Student: What surface does this nanobody cover on its target, the YqcC-like domain-containing protein from Ferrimonas balearica?

The target sequence is: MPHSAPISVTLDAIEHAMKVAGLWQTVPPSPEALASSQPFCCDTLTFEQWCQWILLPRLRALLDAGMPLPGNAAMAPMGEEMWRGRPECEPVLEQLRLLDNQLSGTPE

The starting nanobody is: QVQLVESGGGLVQAGGSLRLSCAASGSISGALMRGWYRQAPGKQRELVAAIFSGGAIKYADSVKGRFTLSRDNAKNTVYLQMNSLKPEDTAVYYCNVFSEDWYWGQGTQVTVSS

Here is the predicted structure of the unmutated complex.
């Protein structure tokens, strides 16, 4: 089964669902928040900012470069915890579950 | 290519403490995320605590105030200090690092008896 085609569609669906849920930003986080390794940095990313500005761009870059995709992902359990009590996020969680399955190589 | 080794699990009485360690075979200072997940029998794997790129630390609501995630970048190690343990904390605890790939340890059993 072609992994890259289904995965790129899932990444697009995550972006779309995030926009519908109001989680997608047009102004990026500060360069300090994106690059900081220090625990004292005042600009911390929310989980949705991390998805938008770190996770999705990393996965798209790997796909574009034809590089091996990461496996054994567990993004959905993280989203379930971080977005607990936010029903508008359920469509995003659905796509994260699909992504986790696709990256594990077990379509279920 | 990074290998992760967990240690510090075991059997402990309710109310007790354990400290889990996760040593990486290479540098993880540039990782996008690192932390701990757990899986109890018959349940799905769940997040316990994570450090994200940018320095944010997030905890599951069920462990907030009891567990503390920390790191030692010079030793390529992530720690989970678990205090006030409860029987519902019983699970296999997995270290996780996301950098160029998602890396997992083999897991360490934590058992909290009444």
């Amino acid at each position: 089964m072609p992994h890259s085609a289904p995965i790129s569609v899932t990444l697009d669906a995550i972006e779309h669902a995030m926009k519908v849920a109001g989680l997608w930003q047009t102004v990026p986080p500060s360069p300090e928040a994106l690059a900081s390794s220090q625990p004292f940095c005042c600009d911390t990313l929310t989980f949705e900012q991390w998805c938008q500005w770190i996770l999705l761009p990393r996965l798209r870059a790997l796909l574009d470069a034809g590089m091996p995709l990461p496996g054994n992902a567990a993004m959905a359990p993280m989203g379930e915890e971080m977005w607990r009590g936010r029903p508008e996020c359920e469509p995003v969680l659905e796509q994260l579950r699909l992504l986790d399955n696709q990256l594990s190589g077990t379509p279920e | 290519q990074v290998q992760l080794v967990e240690s510090g699990g075991g059997l402990v009485q309710a109310g007790g403490s354990l400290r889990l360690s996760c040593a990486a075979s290479g540098s993880i200072s540039g990782a996008l995320m690192r932390g701990w997940y757990r899986q109890a029998p018959g349940k799905q794997r769940e997040l316990v605590a994570a450090i994200f790129s940018g320095g944010a630390i997030k905890y599951a609501d069920s462990v907030k105030g009891r567990f503390t995630l920390s790191r030692d970048n010079a030793k390529n190690t992530v720690y989970l200090q678990m205090n006030s343990l409860k029987p519902e904390d019983t699970a296999v605890y997995y270290c996780n690092v996301f950098s160029e790939d998602w890396y997992w340890g083999q897991g360490t059993q934590v058992t909290v008896s009444s």

Tutor: It covers a largely nonpolar helical patch, including target Phe47, Trp50 and Met78, and the neighbouring loop from Pro70 to Ala74. All structures and outcomes here are computational predictions from modelled interfaces, computed rather than measured. Numbering is sequential along each chain, not by an antibody scheme. Each candidate is compared with the parent sequence, the best design so far.

Student: What happens when the nanobody has phenylalanine 98 to leucine and tryptophan 102 to leucine?

Tutor: That candidate ranks worse. In the parent sequence these CDR3 rings lie against the target, Phe98 on Trp50, Leu55 and Pro70, and Trp102 along the loop from Pro70. Shrinking both may remove too much contact, but the model cannot place the candidate reliably, so its new contacts are unknown.

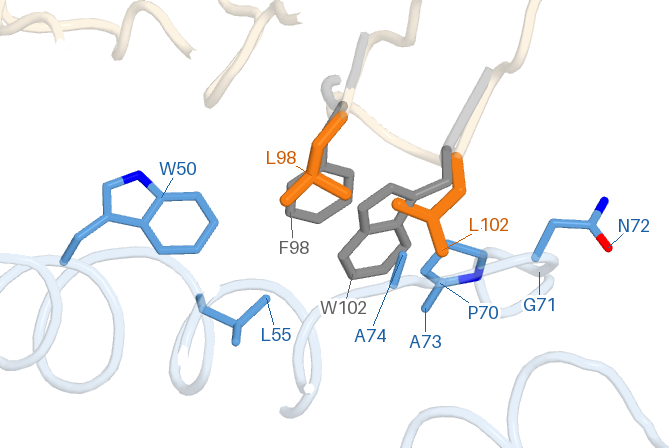
Phenylalanine 98 to leucine and tryptophan 102 to leucine are overlaid on the parent pose near target Trp50 and Pro70, with old side chains gray, new ones orange and target residues blue. Only one of the repeated predictions is pictured each time, with dashes for its possible hydrogen bonds; some don't hold up in repeat predictions, and the text doesn't count them.

Student: And methionine 33 to valine with phenylalanine 98 to tyrosine?

Tutor: The model finds this less likely to bind, and its placement is uncertain. Valine shortens a CDR1 side chain that reaches target Met78, while tyrosine brings a hydroxyl into nonpolar surroundings. Either could be responsible.

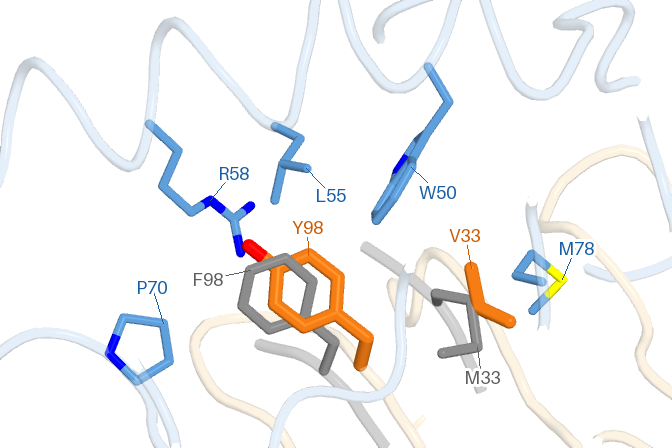
Methionine 33 to valine and phenylalanine 98 to tyrosine are shown with target Trp50, Leu55 and Met78.

Student: What about leucine 32 to phenylalanine with glutamate 100 to aspartate?

Tutor: It ranks worse, with no dependable structure. Leu32 in CDR1 rests against target Arg58 and hydrogen-bonds through its backbone to target Trp50, whereas Glu100 in CDR3 only grazes the target. I suspect the ring at 32 fits poorly, though the pair cannot establish that.

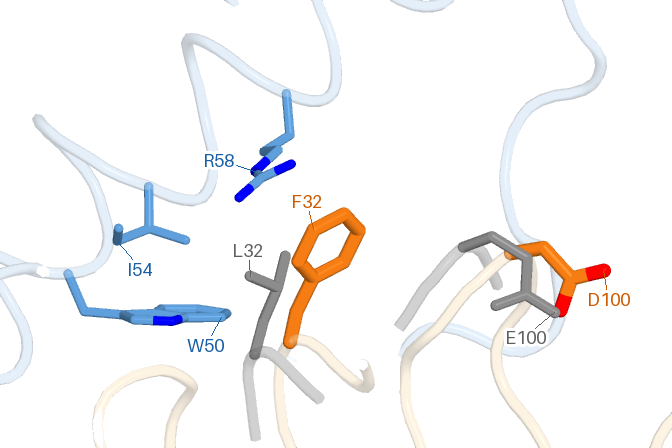
Leucine 32 to phenylalanine and glutamate 100 to aspartate appear beside target Trp50, Ile54 and Arg58.

Student: How does tyrosine 59 to glutamate fare?

Tutor: It is less likely to bind, by the model, and its pose is unresolved. This CDR2 tyrosine hardly reaches target Met82, so the contacts do not explain the result.

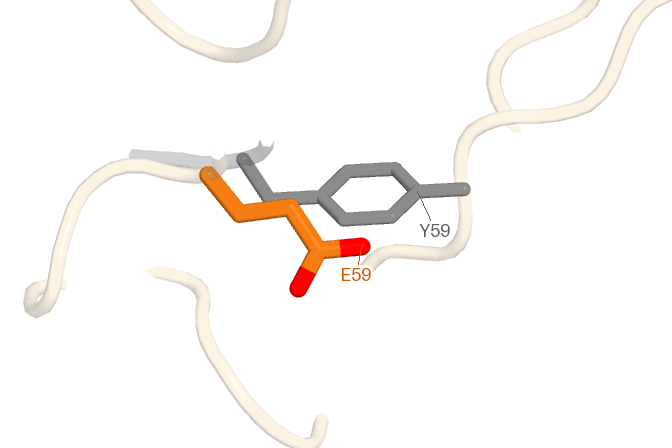
Tyrosine 59 to glutamate is shown with no target residue near enough to draw.

Student: And lysine 58 to histidine?

Tutor: That ranks worse. The nanobody's Lys58, in CDR2, lies against target Met82. A rigid, polar ring may replace lysine's flexible carbon chain poorly, but there is no trustworthy pose to check.

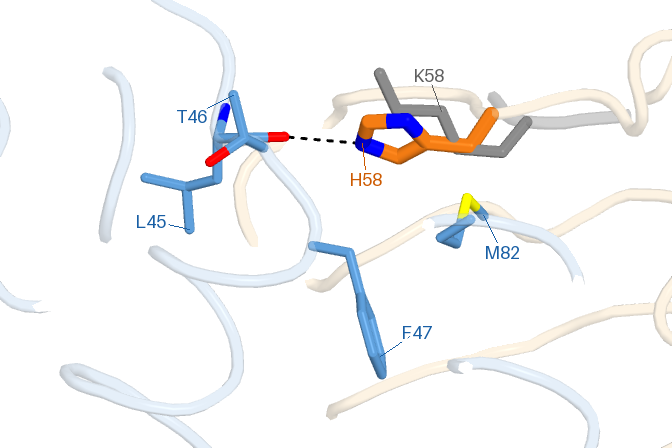
Lysine 58 to histidine is shown near target Phe47 and Met82.

Student: What of serine 99 to tryptophan with tryptophan 102 to leucine?

Tutor: The pair ranks worse and cannot be placed with confidence. Ser99 in CDR3 makes a backbone hydrogen bond to target Arg58. Added bulk might disturb that, or leucine at 102 might cover too little of the target's loop.

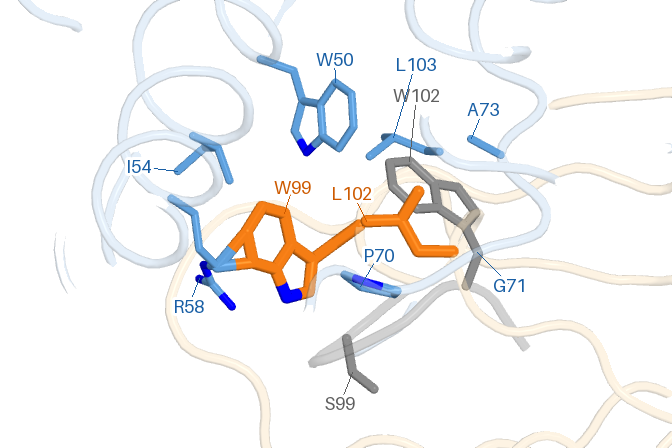
Serine 99 to tryptophan and tryptophan 102 to leucine are drawn with target Trp50, Arg58 and Pro70.

Student: Suppose we take phenylalanine 52 to tyrosine and tryptophan 102 to threonine.

Tutor: The ranking is about the same, so the parent sequence stays. In CDR2, Tyr52 keeps phenylalanine's contacts with target Phe47, Trp50 and Met78, adds Leu45 and Thr46, and hydrogen-bonds to the backbone of Leu45 and Phe47. Thr102 gives up target Pro70, Ala73 and Met75, but keeps Asn72 and bonds to the Gly71 backbone. The nanobody's Met33 also reaches target Met75. These gains and losses may cancel.

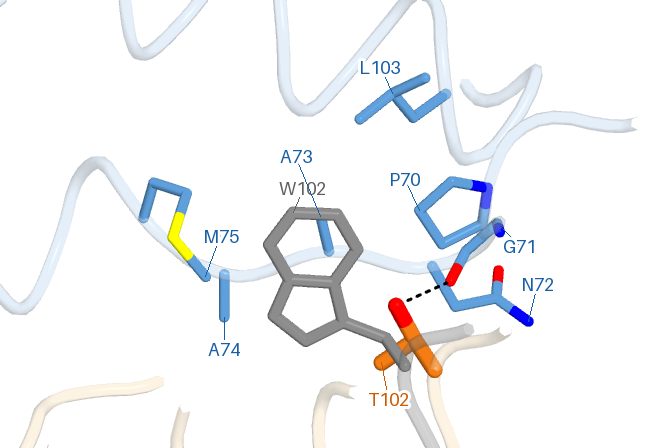
Tryptophan 102 to threonine is shown along the target stretch from Pro70 to Met75.

Student: And leucine 32 to valine with tryptophan 102 to arginine?

Tutor: By the model, binding is less likely, and no clear pose emerges. Valine may fall short of target Arg58, while arginine at 102 puts a charge where a broad ring meets the target's uncharged loop. Their effects cannot be separated.

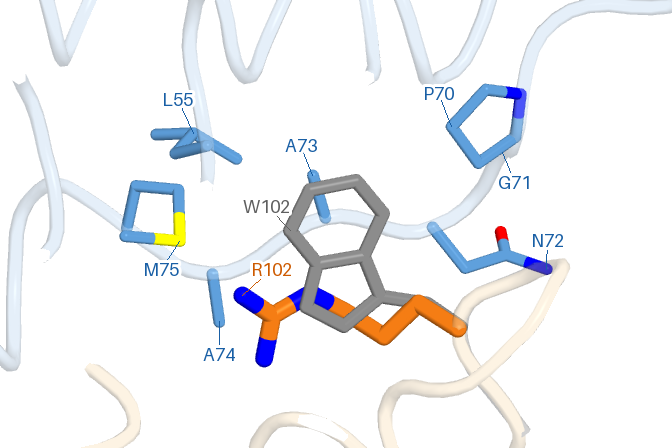
Tryptophan 102 to arginine is overlaid on the parent pose beside target Pro70, Asn72 and Met75.

Student: What about lysine 58 to leucine with phenylalanine 98 to leucine?

Tutor: This ranks far better and becomes the parent sequence. Leu58 keeps target Met82 and adds Phe47, plausibly because an uncharged, greasy side chain suits those neighbours. Leu98 keeps target Pro70 but loses Trp50 and Leu55. Neither substitution is isolated, so the credit belongs to the pair. Notice that Leu98 also appears in the first candidate, with a different partner and the opposite outcome.

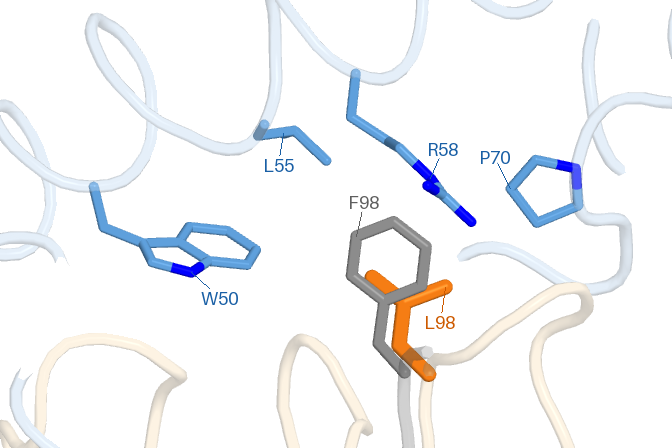
Phenylalanine 98 to leucine is shown among target Trp50, Leu55, Arg58 and Pro70.

Student: How about serine 53 to arginine with glycine 55 to serine?

Tutor: That is far less likely to bind, by the model, with no reliable placement. In the parent's CDR2, Ser53 hydrogen-bonds to target Trp50, and the Gly55 backbone bonds to that of target Ser36. Larger residues could disrupt this close approach.

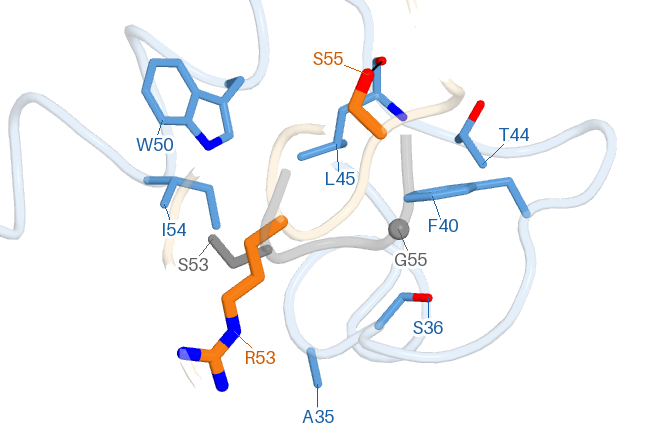
Serine 53 to arginine and glycine 55 to serine appear near target Ser36, Leu45 and Trp50.

Student: And glycine 54 to leucine with leucine 98 to isoleucine?

Tutor: It ranks far worse, and its pose is in doubt. Gly54 in CDR2 also bonds backbone to backbone with target Ser36, where a side chain may not fit. Isoleucine's branching could separately disturb the contact with target Pro70.

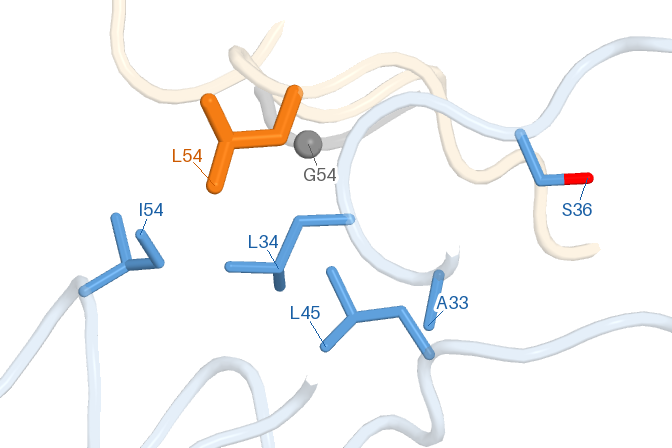
Glycine 54 to leucine is drawn with target Ala33, Ser36 and Leu45.

Student: What happens with leucine 58 to aspartate and leucine 98 to asparagine?

Tutor: The model makes binding far less likely and settles on no pose. Both substitutions put polar groups against nonpolar target residues, Phe47 and Met82 for position 58 and Pro70 for 98. Stripping water from those groups would probably be costly.

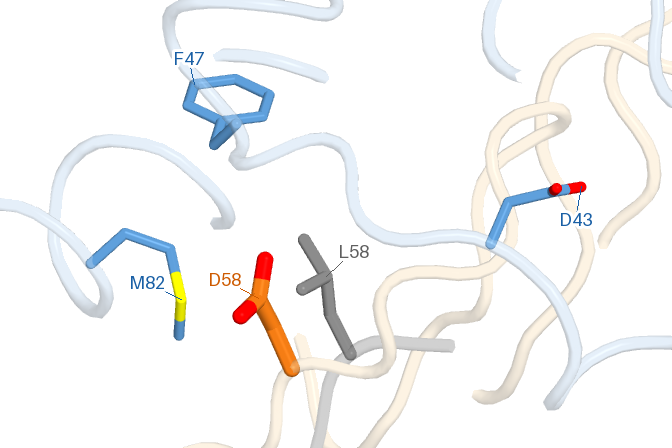
Leucine 58 to aspartate is shown near target Asp43, Phe47 and Met82.

Student: And leucine 32 to tryptophan?

Tutor: It ranks worse. The nanobody shifts, and Trp32 meets target Cys42, Phe47, Trp50 and Met78 in place of leucine's Arg58 contact and backbone bond to Trp50. Met33 gains target Met78 and Leu47 gains target Pro77, but CDR2 loses its Phe52 contact with target Trp50, its Leu58 contact with target Phe47 and its Gly54 bond to target Ser36. The large ring seems to win contacts at the expense of the overall fit.

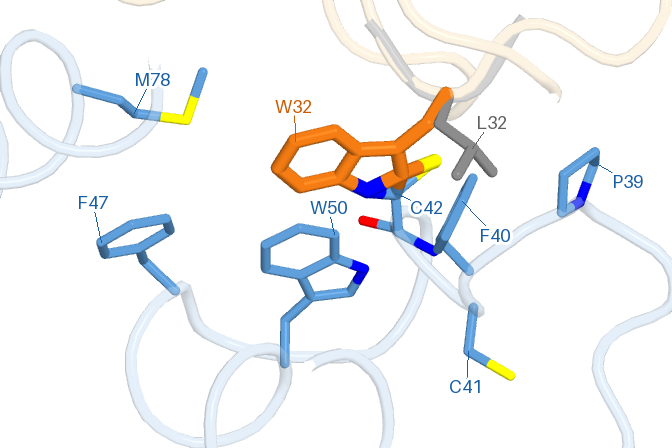
Leucine 32 to tryptophan is shown with target Cys42, Phe47, Trp50 and Met78, the old binder overlaid on the new pose.

Student: What does glycine 54 to arginine do?

Tutor: It ranks far worse, without a credible pose. This substitution stands alone, which strengthens the inference that the turn beside target Ser36 needs glycine's small size or backbone flexibility.

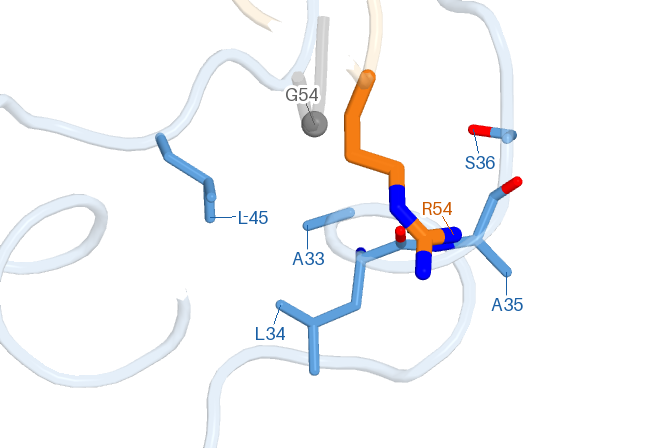
Glycine 54 to arginine appears beside target Leu34, Ser36 and Leu45.

Student: And phenylalanine 52 to leucine?

Tutor: This candidate is far more likely to bind, by the model, and becomes the parent sequence. Leu52 keeps target Phe47 and Trp50 but releases Met78. Gly54 gains a backbone bond to target Leu45, while Trp102 loses target Asn72. The smaller nonpolar side chain may let CDR2 settle more snugly.

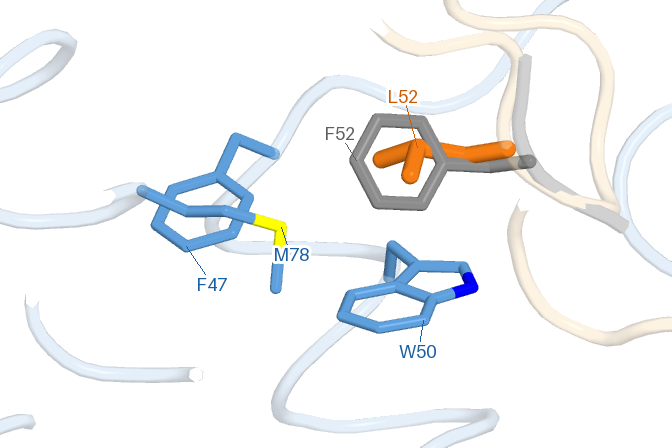
Phenylalanine 52 to leucine is shown against target Phe47, Trp50 and Met78.

Student: What about glutamate 100 to aspartate by itself?

Tutor: The ranking hardly moves, and the parent sequence stays. Glutamate brushes target Pro70, and aspartate brushes Pro70 and Arg58, keeping the same charge at the edge of the interface. That hints that Phe32 is the problem in the earlier pairing, although the parent differs.

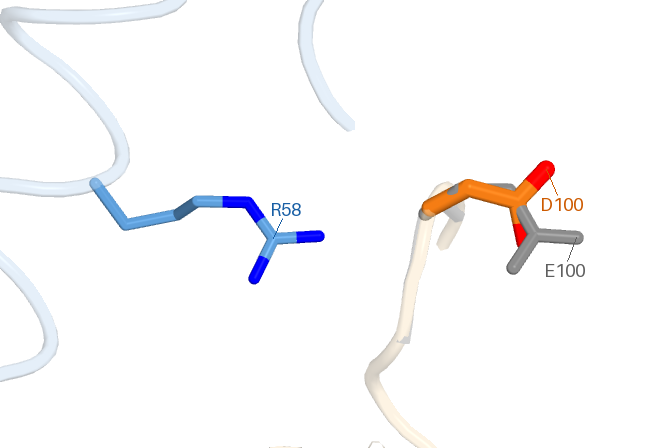
Glutamate 100 to aspartate is drawn with target Arg58.

Student: And alanine 56 to leucine?

Tutor: It ranks about level and is not kept. In CDR2, alanine only skims target Thr44 and Leu45, whereas leucine lies against Leu45, Thr46 and Phe47. The nanobody's Leu58 also gains target Met78. There is apparently room here, but the extra contact brings no predicted benefit.

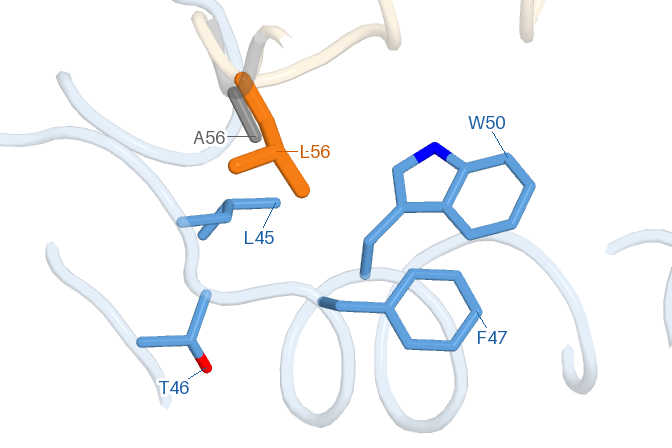
Alanine 56 to leucine is shown beside target Leu45, Thr46 and Phe47.

Student: How does tryptophan 102 to phenylalanine fare?

Tutor: It ranks worse. Tryptophan now spans target Ala73, Ala74, Met75 and Met78. Phenylalanine keeps Ala73 and Met75 but trades the others for Pro70, Gly71 and Asn72. The larger ring may bridge the target's loop and helix better.

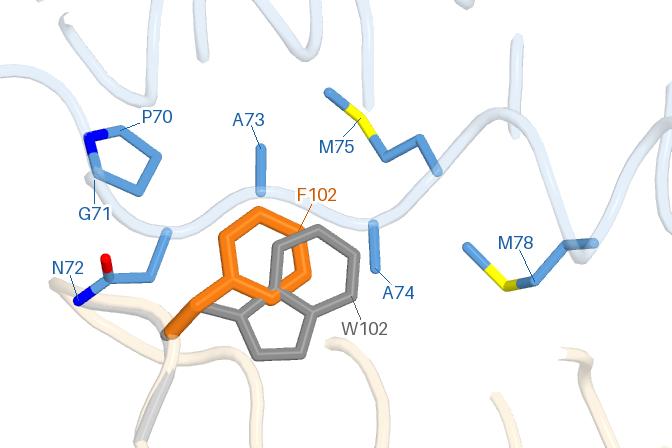
Tryptophan 102 to phenylalanine is shown with target Pro70, Ala74, Met75 and Met78.

Student: And isoleucine 57 to valine with leucine 58 to isoleucine?

Tutor: The model finds it about as likely to bind, so the parent sequence stays. In CDR2, Val57 keeps target Pro39 and adds Phe40, while Ile58 keeps target Met82 and loses Phe47. Both remain nonpolar, which may explain the tolerance.

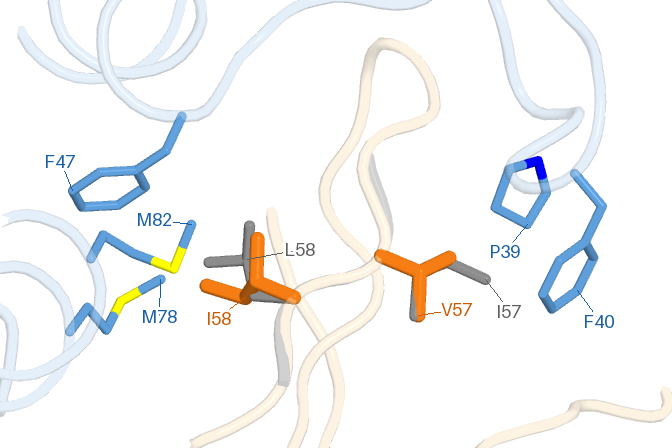
Isoleucine 57 to valine and leucine 58 to isoleucine appear with target Pro39, Phe40, Phe47 and Met82.

Student: Which design is best overall?

Tutor: The one carrying lysine 58 to leucine, phenylalanine 98 to leucine and phenylalanine 52 to leucine. It ranks far better than the start, and the model is confident of its interface.

Its sequence is: QVQLVESGGGLVQAGGSLRLSCAASGSISGALMRGWYRQAPGKQRELVAAILSGGAILYADSVKGRFTLSRDNAKNTVYLQMNSLKPEDTAVYYCNVLSEDWYWGQGTQVTVSS

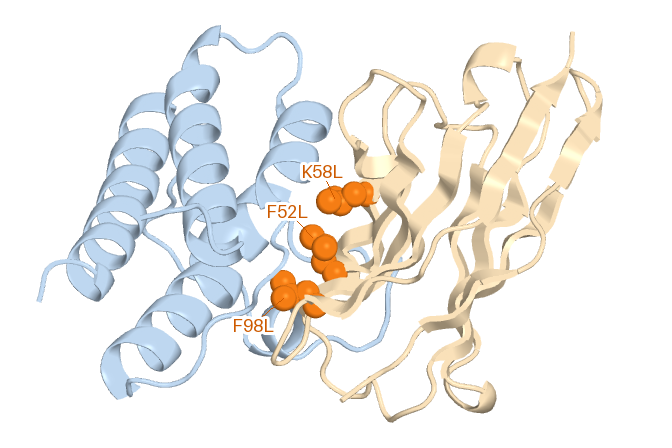
The whole final complex is shown with the target pale blue, the binder pale orange and the side chains that differ from the start as orange spheres.

Student: So what does this target want from a binder?

Tutor: The predictions favor medium-sized nonpolar side chains on its greasy patch: Leu52 against target Phe47 and Trp50, Leu58 against target Phe47 and Met82, and Leu98 against target Trp50 and Pro70, the last two supported only as a pair. They favor keeping Leu32 beside target Arg58, the broad Trp102 over target Ala73 to Met78, and a compact Ser53, Gly54 and Gly55 turn that hydrogen-bonds to target Trp50 and the Leu45 backbone. Framework Tyr37 and Trp104 also bond to the target's loop backbone, though no candidate tests them.

Binder positions 56, 57 and 100 appear to tolerate the substitutions tried. The predictions argue against bulky residues at 54, a large ring at 32, a smaller ring at 102, glutamate at 59 and histidine at 58, and, less directly, against polar replacements at 58 and 98 together. They also suggest that adding contacts is no advantage unless the whole interface still fits.